Shaping a nanobody against a DtxR-type protein

An asparagine on a helix of the target holds a place of particular interest, because it hydrogen-bonds to both a loop and the framework of the starting nanobody. The target is an HTH dtxR-type domain-containing protein from the Terrabacteria group. All structures and changes in binding described here come from computation, and none from experiment.

Target sequence: MESKKYSESLENYLEAICMHGGINVRSIDLAKQLKVSRASVNKAINTLIEEGLVEKELYGDISLTPKGKEISHKILWKHNLLKSFLINILKVEPEIANEEACGIEHSISDETGRKLEKFMEQLKTE

Starting nanobody: QVQLQESGGGLVQAGGSLRLSCAASGHTSSITTMGWFRQAPGKEREFVGAINLRDDSTSYADSVKDRFTISRDNAKNTVYLEMNNLKPEDTAVYYCAAADLGSGRSRNRFFYIYWGQGTQVTVSS

Predicted starting complex, target first:
């Protein structure tokens, strides 16, 4: 049994919705950010609705459910943590760090993320 | 996704004042904290102060408390560092930084993901 519940593609949609505020997000903005068609966005959104992670508002805008917000925050937390580690500790170029953080964030457990976070908090800043 | 640009650095006499600006552009809704750091020659980059963009609360390093003030323009995604009663030891390159942090980590440079290129402040005696 796999412990991962959602594809990387669906997680990227959740993350994007969260980055736009998570409430009354327009599908055209998601299509633009993710560089996909409006049809692809609509298909992904329908899957997320079936999973109970998003809902449609009046006039078709998209909002995260409480469950969707919880999952989205975990994905975004891992992204920001990995990006900061790559930039500040490993000195990776910011554009590359962003791309690599996006690739890694779906593959590490919450426990590994917490251990990385603790490691970074314990580094001497002075 | 977020670009930061500092401005306002320069040469000032001890006891003088200077105002630095940091303009943020791009996907700025993804950040909740903006901070100021500085690095003098031969020293580590050190925390100066930070502002929480949700409630405008501020924090400062002890060395600049009561002399420096952080504020922002709500309409322009711009944060300011007002530096008063400047001393030669304030001479450094000043960096603006940003991230989605929450209040507990604003002093830790390792958690900031966006950085400006820095602006030089030189305080002559």
């Amino acid at each position: 049994m796999e412990s991962k519940k959602y594809s990387e593609s669906l997680e990227n949609y959740l993350e994007a919705i969260c980055m736009h505020g998570g409430i009354n997000v327009r599908s055209i903005d998601l299509a633009k950010q993710l560089k996909v068609s409006r049809a692809s966005v609509n298909k992904a959104i329908n899957t997320l609705i079936e999973e109970g992670l998003v809902e449609k508002e009046l006039y078709g805008d998209i909002s995260l459910t409480p469950k969707g917000k919880e999952i989205s925050h975990k994905i975004l937390w891992k992204h920001n943590l990995l990006k900061s580690f790559l930039i500040n500790i490993l000195k990776v170029e910011p554009e590359i760090a962003n791309e690599e953080a996006c690739g890694i964030e779906h593959s590490i457990s919450d426990e590994t993320g917490r251990k990385l976070e603790k490691f970074m908090e314990q580094l001497k800043t002075e | 996704q977020v670009q930061l640009q500092e401005s306002g650095g320069g040469l000032v006499q001890a006891g003088g004042s200077l105002r630095l600006s940091c303009a943020a552009s791009g996907h700025t809704s993804s950040i909740t904290t903006m901070g100021w750091f500085r690095q003098a020659p031969g020293k580590e980059r050190e925390f100066v102060g930070a502002i929480n963009l949700r409630d405008d609360s501020t924090s400062y390093a002890d060395s600049v408390k009561d002399r420096f003030t952080i504020s922002r323009d709500n309409a322009k995604n711009t944060v300011y560092l007002e530096m008063n009663n400047l001393k030669p030891e304030d001479t450094a390159v000043y960096y603006c930084a940003a991230a989605d942090l929450g209040s507990g980590r604003s002093r830790n440079r390792f958690f900031y993901i966006y950085w400006g290129q820095g602006t030089q402040v030189t305080v002559s005696s």

Numbering is sequential along each chain and follows no antibody scheme. The asparagine is target N88, which bonds to binder W115 and to the backbone of F110 and Y112 in CDR3, the third binding loop. Replacements are always in the binder, and lie in CDR3 unless placed elsewhere.

In terms of predicted binding, F110L, F111T and Y112N make the binder far inferior to the starting design, our initial running best. Originally, F110 packs against target N88, I89, L123 and T125, and F111 against target E117, M120 and E121. The variant cannot be placed reliably, but stripping aromatic bulk from a partly hydrophobic patch is a plausible cost.

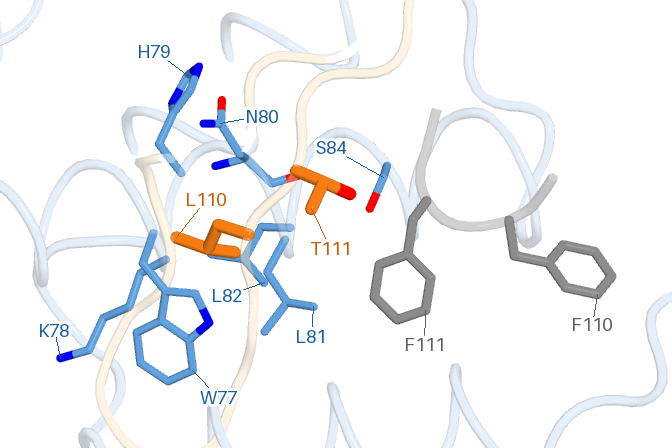
F110L and F111T laid onto the earlier pose near target W77, L81 and S84, with old side chains gray, new ones orange and target residues blue. These views use one predicted model apiece and draw its polar contacts as dashes; only those that persist from model to model count as bonds in the text.

The binder bearing D100Y, N108T and F111K is predicted to stick worse than the running best. Beforehand, D100 grazes target N80 and N108 rests on target T125. The new arrangement is uncertain, although lysine at 111 may be a poor partner for the nonpolar target M120.

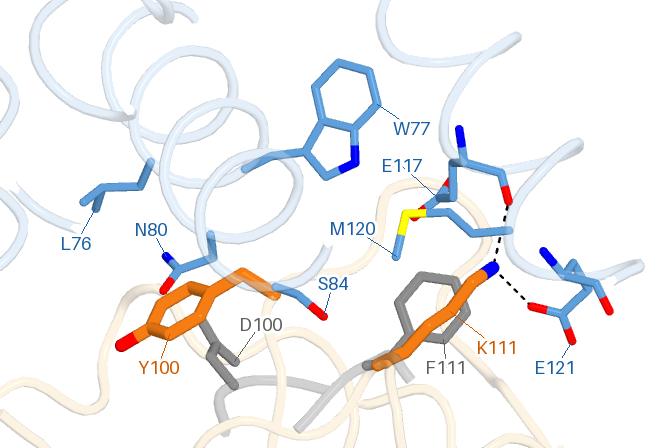
F111K and D100Y, with target N80, E117, M120 and E121.

Carrying D100E, S103L and F111L, the binder is improved in computed binding and becomes the running best. The longer E100 lies against target N80 and forms a salt bridge with target K83. L103 meets target N80 and L81, where serine had no steady partner, and L111 retains target M120. The pose shifts, so that binder L101 engages target L76 and N80 while binder R105 loses its salt bridges to target E117 and E121. Charge pairing and nonpolar packing may both contribute, but no replacement is isolated.

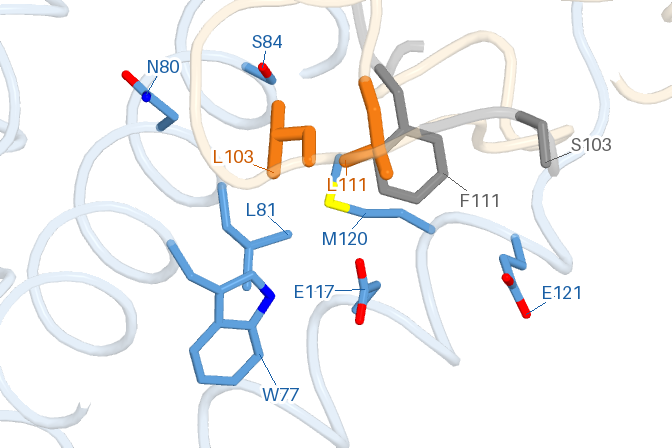
F111L and S103L, with target N80, L81 and M120.

E100Q with I113E is expected to make the binder far inferior to the running best. No dependable pose emerges. Glutamine lacks the charge that pairs with target K83, and glutamate puts a charge where I113 packed against target K83, S84 and I87, so either could be responsible.

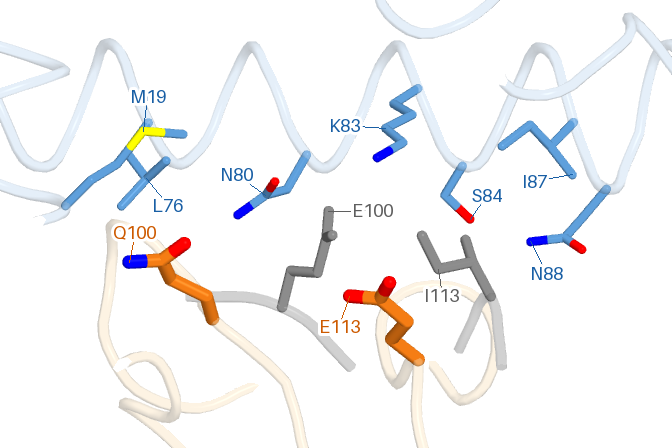
I113E and E100Q, with target N80, K83, S84 and I87.

The variant bearing F110L and I113V is modelled to hold the target less well than the running best. L110 keeps the backbone bond to target N88 but stops packing on target T125, and V113 gives up target K83. Both smaller side chains cover less of the site, which may explain the decline.

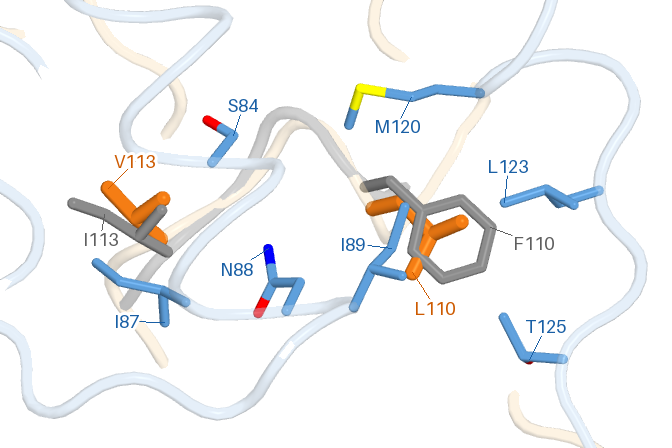
F110L and I113V, with target I87, N88, I89 and T125.

With L101I, R109K and Y114W, predicted binding is about unchanged, and the running best stays. I101 preserves the packing on target L76 and the backbone bond to target N80, suggesting that either aliphatic shape fits. K109 loses arginine's hydrogen bond to target T125, and W114 loses a faint touch on target K83, with no evident net cost.

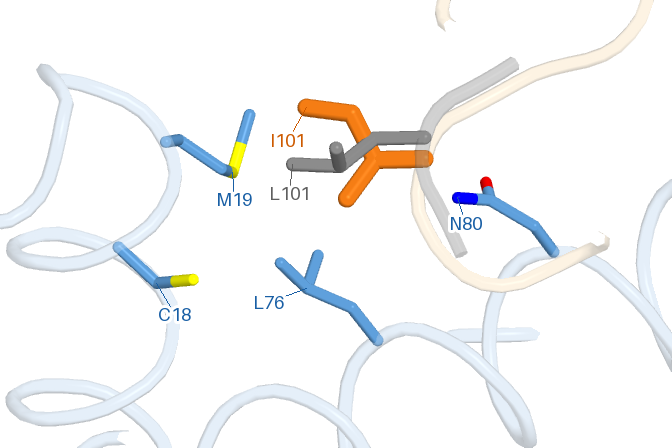
L101I, with target C18, M19, L76 and N80.

N108S, Y112K and I113V together leave the binder far inferior to the running best in computed binding. The original residues touch target E121, N88 and the K83 to I87 stretch, respectively, and the variant has no trustworthy placement. Since Y112 bonds through its backbone, which lysine also has, the old contacts offer no clear explanation.

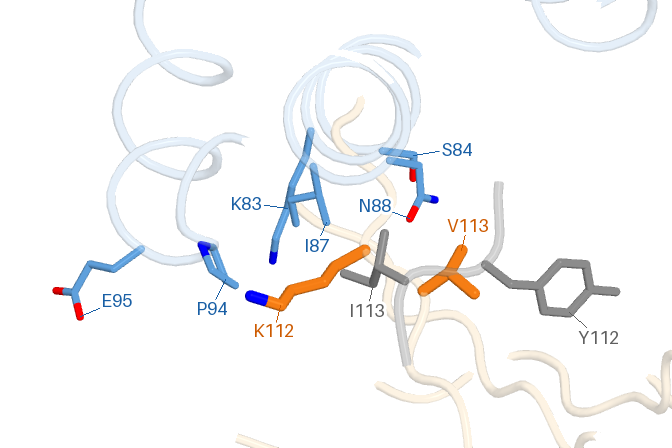
I113V and Y112K laid onto the earlier pose, with target K83, S84, I87 and N88.

The binder bearing M34I in CDR1 and R105S is predicted to stick better than the running best, and both replacements are kept. R105 has had no steady partner since the pose shifted, whereas the small, polar S105 hydrogen-bonds to target E121. Binder E100 also gains packing on target K83. Position 34 makes no lasting contact, though an indirect contribution remains possible.

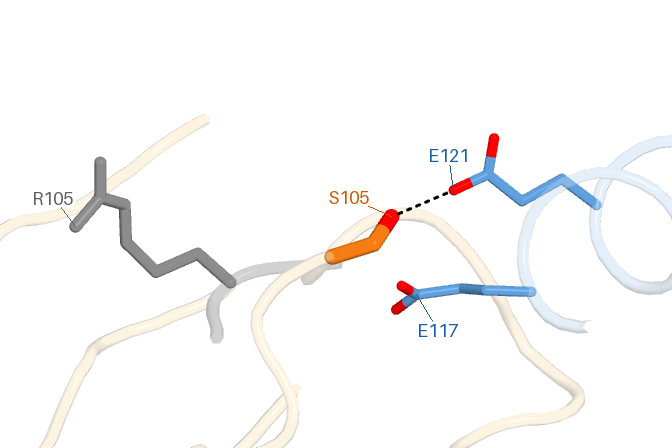
R105S, with the old binder laid onto the new pose beside target E117 and E121.

Carrying R54S in CDR2, F110L and L111F, the binder is essentially unchanged in expected binding, so the running best stands. R54 only brushed target H73. L110 lets go of target M120, while F111 keeps target E117 and M120 and adds E121. The larger residue may compensate for its smaller neighbour.

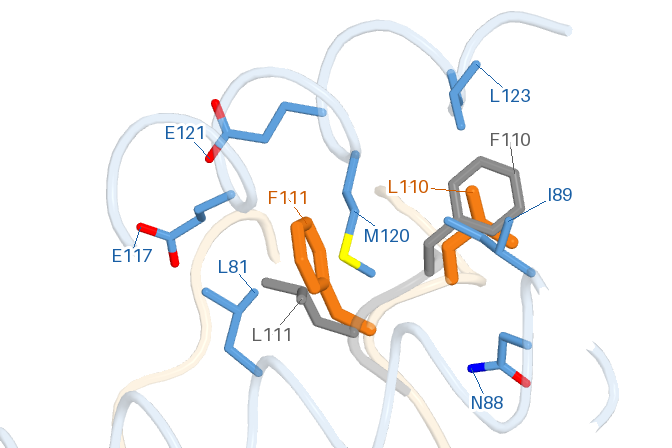
F110L and L111F, with target I89, M120, E121 and L123.

For modelled binding, D55S in CDR2 with F110L makes the binder inferior to the running best. Position 55 has no stable target contact, and L110 retains phenylalanine's partners. The losses occur elsewhere, in binder E100's packing on target K83 and binder S105's bond to target E121, so the local contacts do not explain the result.

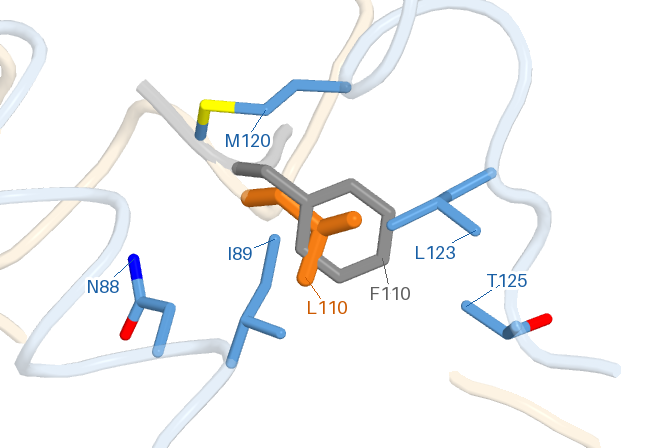
F110L, with target N88, I89, M120 and L123.

The variant bearing D56G in CDR2 and F110L is computed to stick far worse than the running best. Here L110 keeps only target M120, losing I89, L123 and the backbone bond to N88. Binder L101 also leaves target L76 and N80. Position 56 has no steady contact, so any effect of the flexible glycine is presumably indirect.

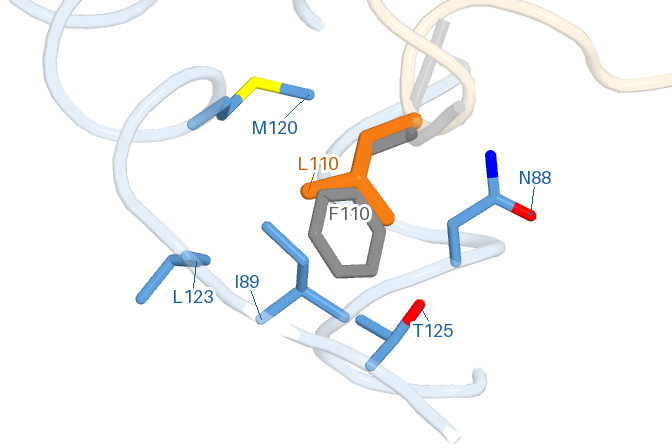
F110L, with target N88, I89, M120, L123 and T125.

With G102R and I113M, predicted binding is greatly impaired relative to the running best. G102 sits at the edge of target W77, where arginine might be crowded, and methionine may fit target S84 and I87 less well than a branched residue. Without a reliable pose, both ideas remain conjecture.

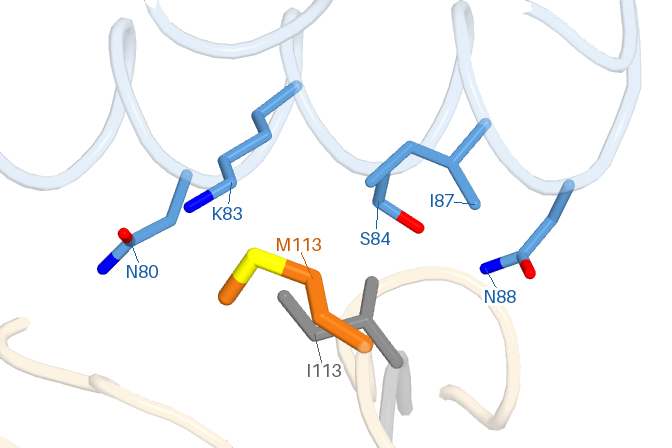
I113M, with target K83, S84 and I87.

S106V and I113V are expected to make the binder superior to the running best, and both are carried forward. Position 106 has no steady partner before or after, and V113 keeps target S84 and I87 while releasing K83. Elsewhere, binder L101 reaches target C18, the backbone of binder S105 bonds to target E117, and framework E44 bonds to the backbone of target T125. Some packing on target N80 and K83 is lost. Valine at 113 also appears in poorer variants, so the gain may depend on the combination.

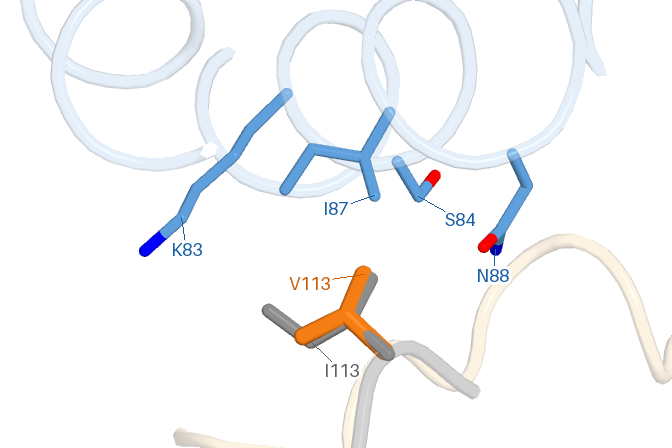
I113V, with target K83, S84, I87 and N88.

The binder bearing F110L and L111F is predicted to hold on less well than this running best. L110 loses packing on target M120 and T125 and a backbone bond to target S84, while F111 trades target L81 for E121. Binder E44 and L101 lose target T125 and C18, respectively. The same swap was neutral alongside R54S, so its effect appears to depend on the surrounding sequence.

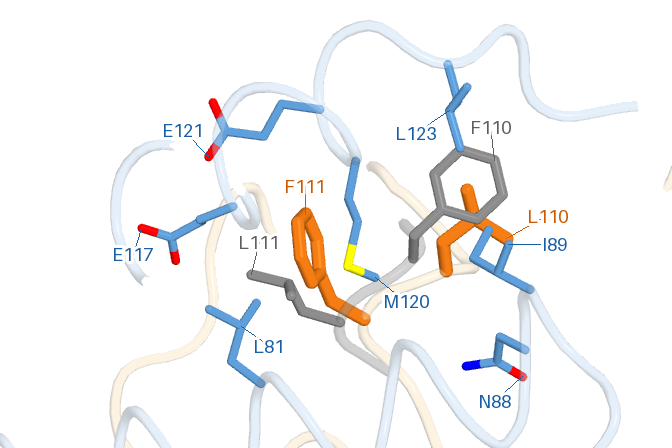
F110L and L111F, with target L81, I89, M120 and E121.

Carrying L111V and Y112L, the binder is severely impaired in computed binding compared with the running best, and its placement is unresolved. Valine may be too short to span target L81, E117 and M120 as leucine does. Removing the tyrosine ring could also disturb the backbone that bonds to target N88.

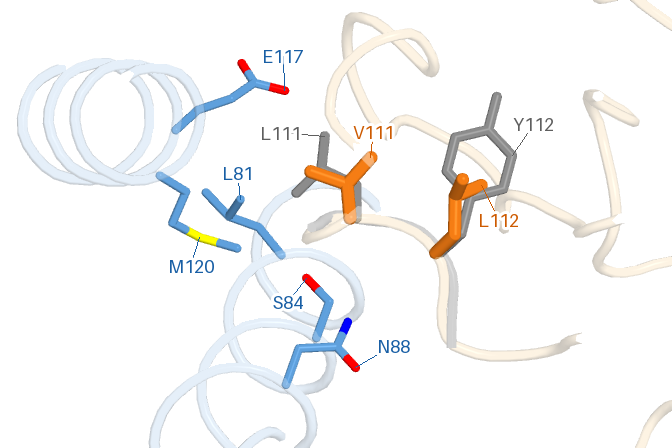
L111V and Y112L, with target L81, N88, E117 and M120.

In predicted binding, L103A, V113I and Y114S make the binder far inferior to the running best. A103 packs on target W77, where leucine only skimmed target N80, and I113 keeps valine's partners. S114 loses a marginal contact with target K83, and binder L101 leaves target C18. These modest changes do not readily account for so large a fall.

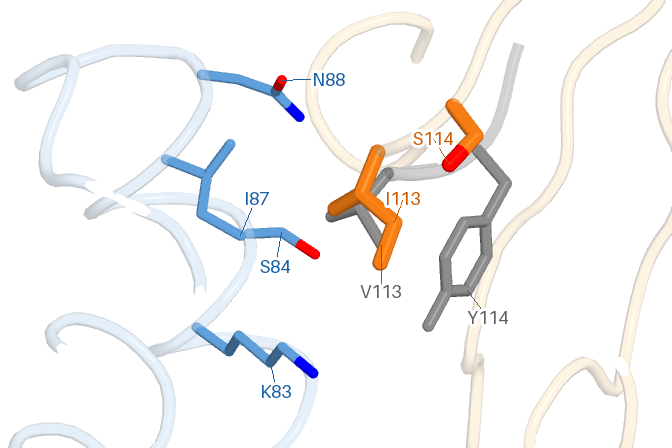
V113I and Y114S, with target K83, S84, I87 and N88.

The best design overall carries M34I, D100E, S103L, R105S, S106V, F111L and I113V. It is predicted to bind far better than the start, with a confidently modelled interface.

Final sequence: QVQLQESGGGLVQAGGSLRLSCAASGHTSSITTIGWFRQAPGKEREFVGAINLRDDSTSYADSVKDRFTISRDNAKNTVYLEMNNLKPEDTAVYYCAAAELGLGSVRNRFLYVYWGQGTQVTVSS

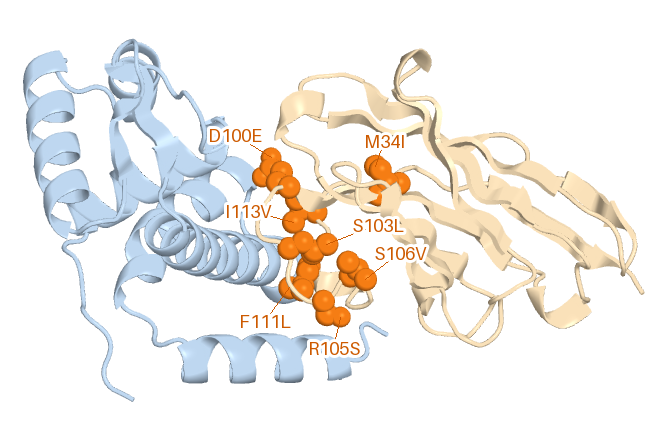
The final complex, with the target pale blue, the binder pale orange and side chains that differ from the start as orange spheres.

The predictions favor a CDR3 that offers backbone hydrogen bonds to target N88 from positions 110 and 112, surrounded by nonpolar packing. They favor phenylalanine at 110 against target I89, M120 and L123, leucine at 111 across target L81 and M120, and valine or isoleucine at 113 against target S84 and I87. Further along the site, they favor glutamate at 100 for target K83, an aliphatic residue at 101 for target L76, and a small polar residue at 105 near target E117 and E121.

They argue against polar or short side chains at binder position 111, a charge or methionine at 113, and loss of the tyrosine at 112. Leucine at 110 at best breaks even. Because every variant combines replacements, these preferences are inferences from the overall pattern.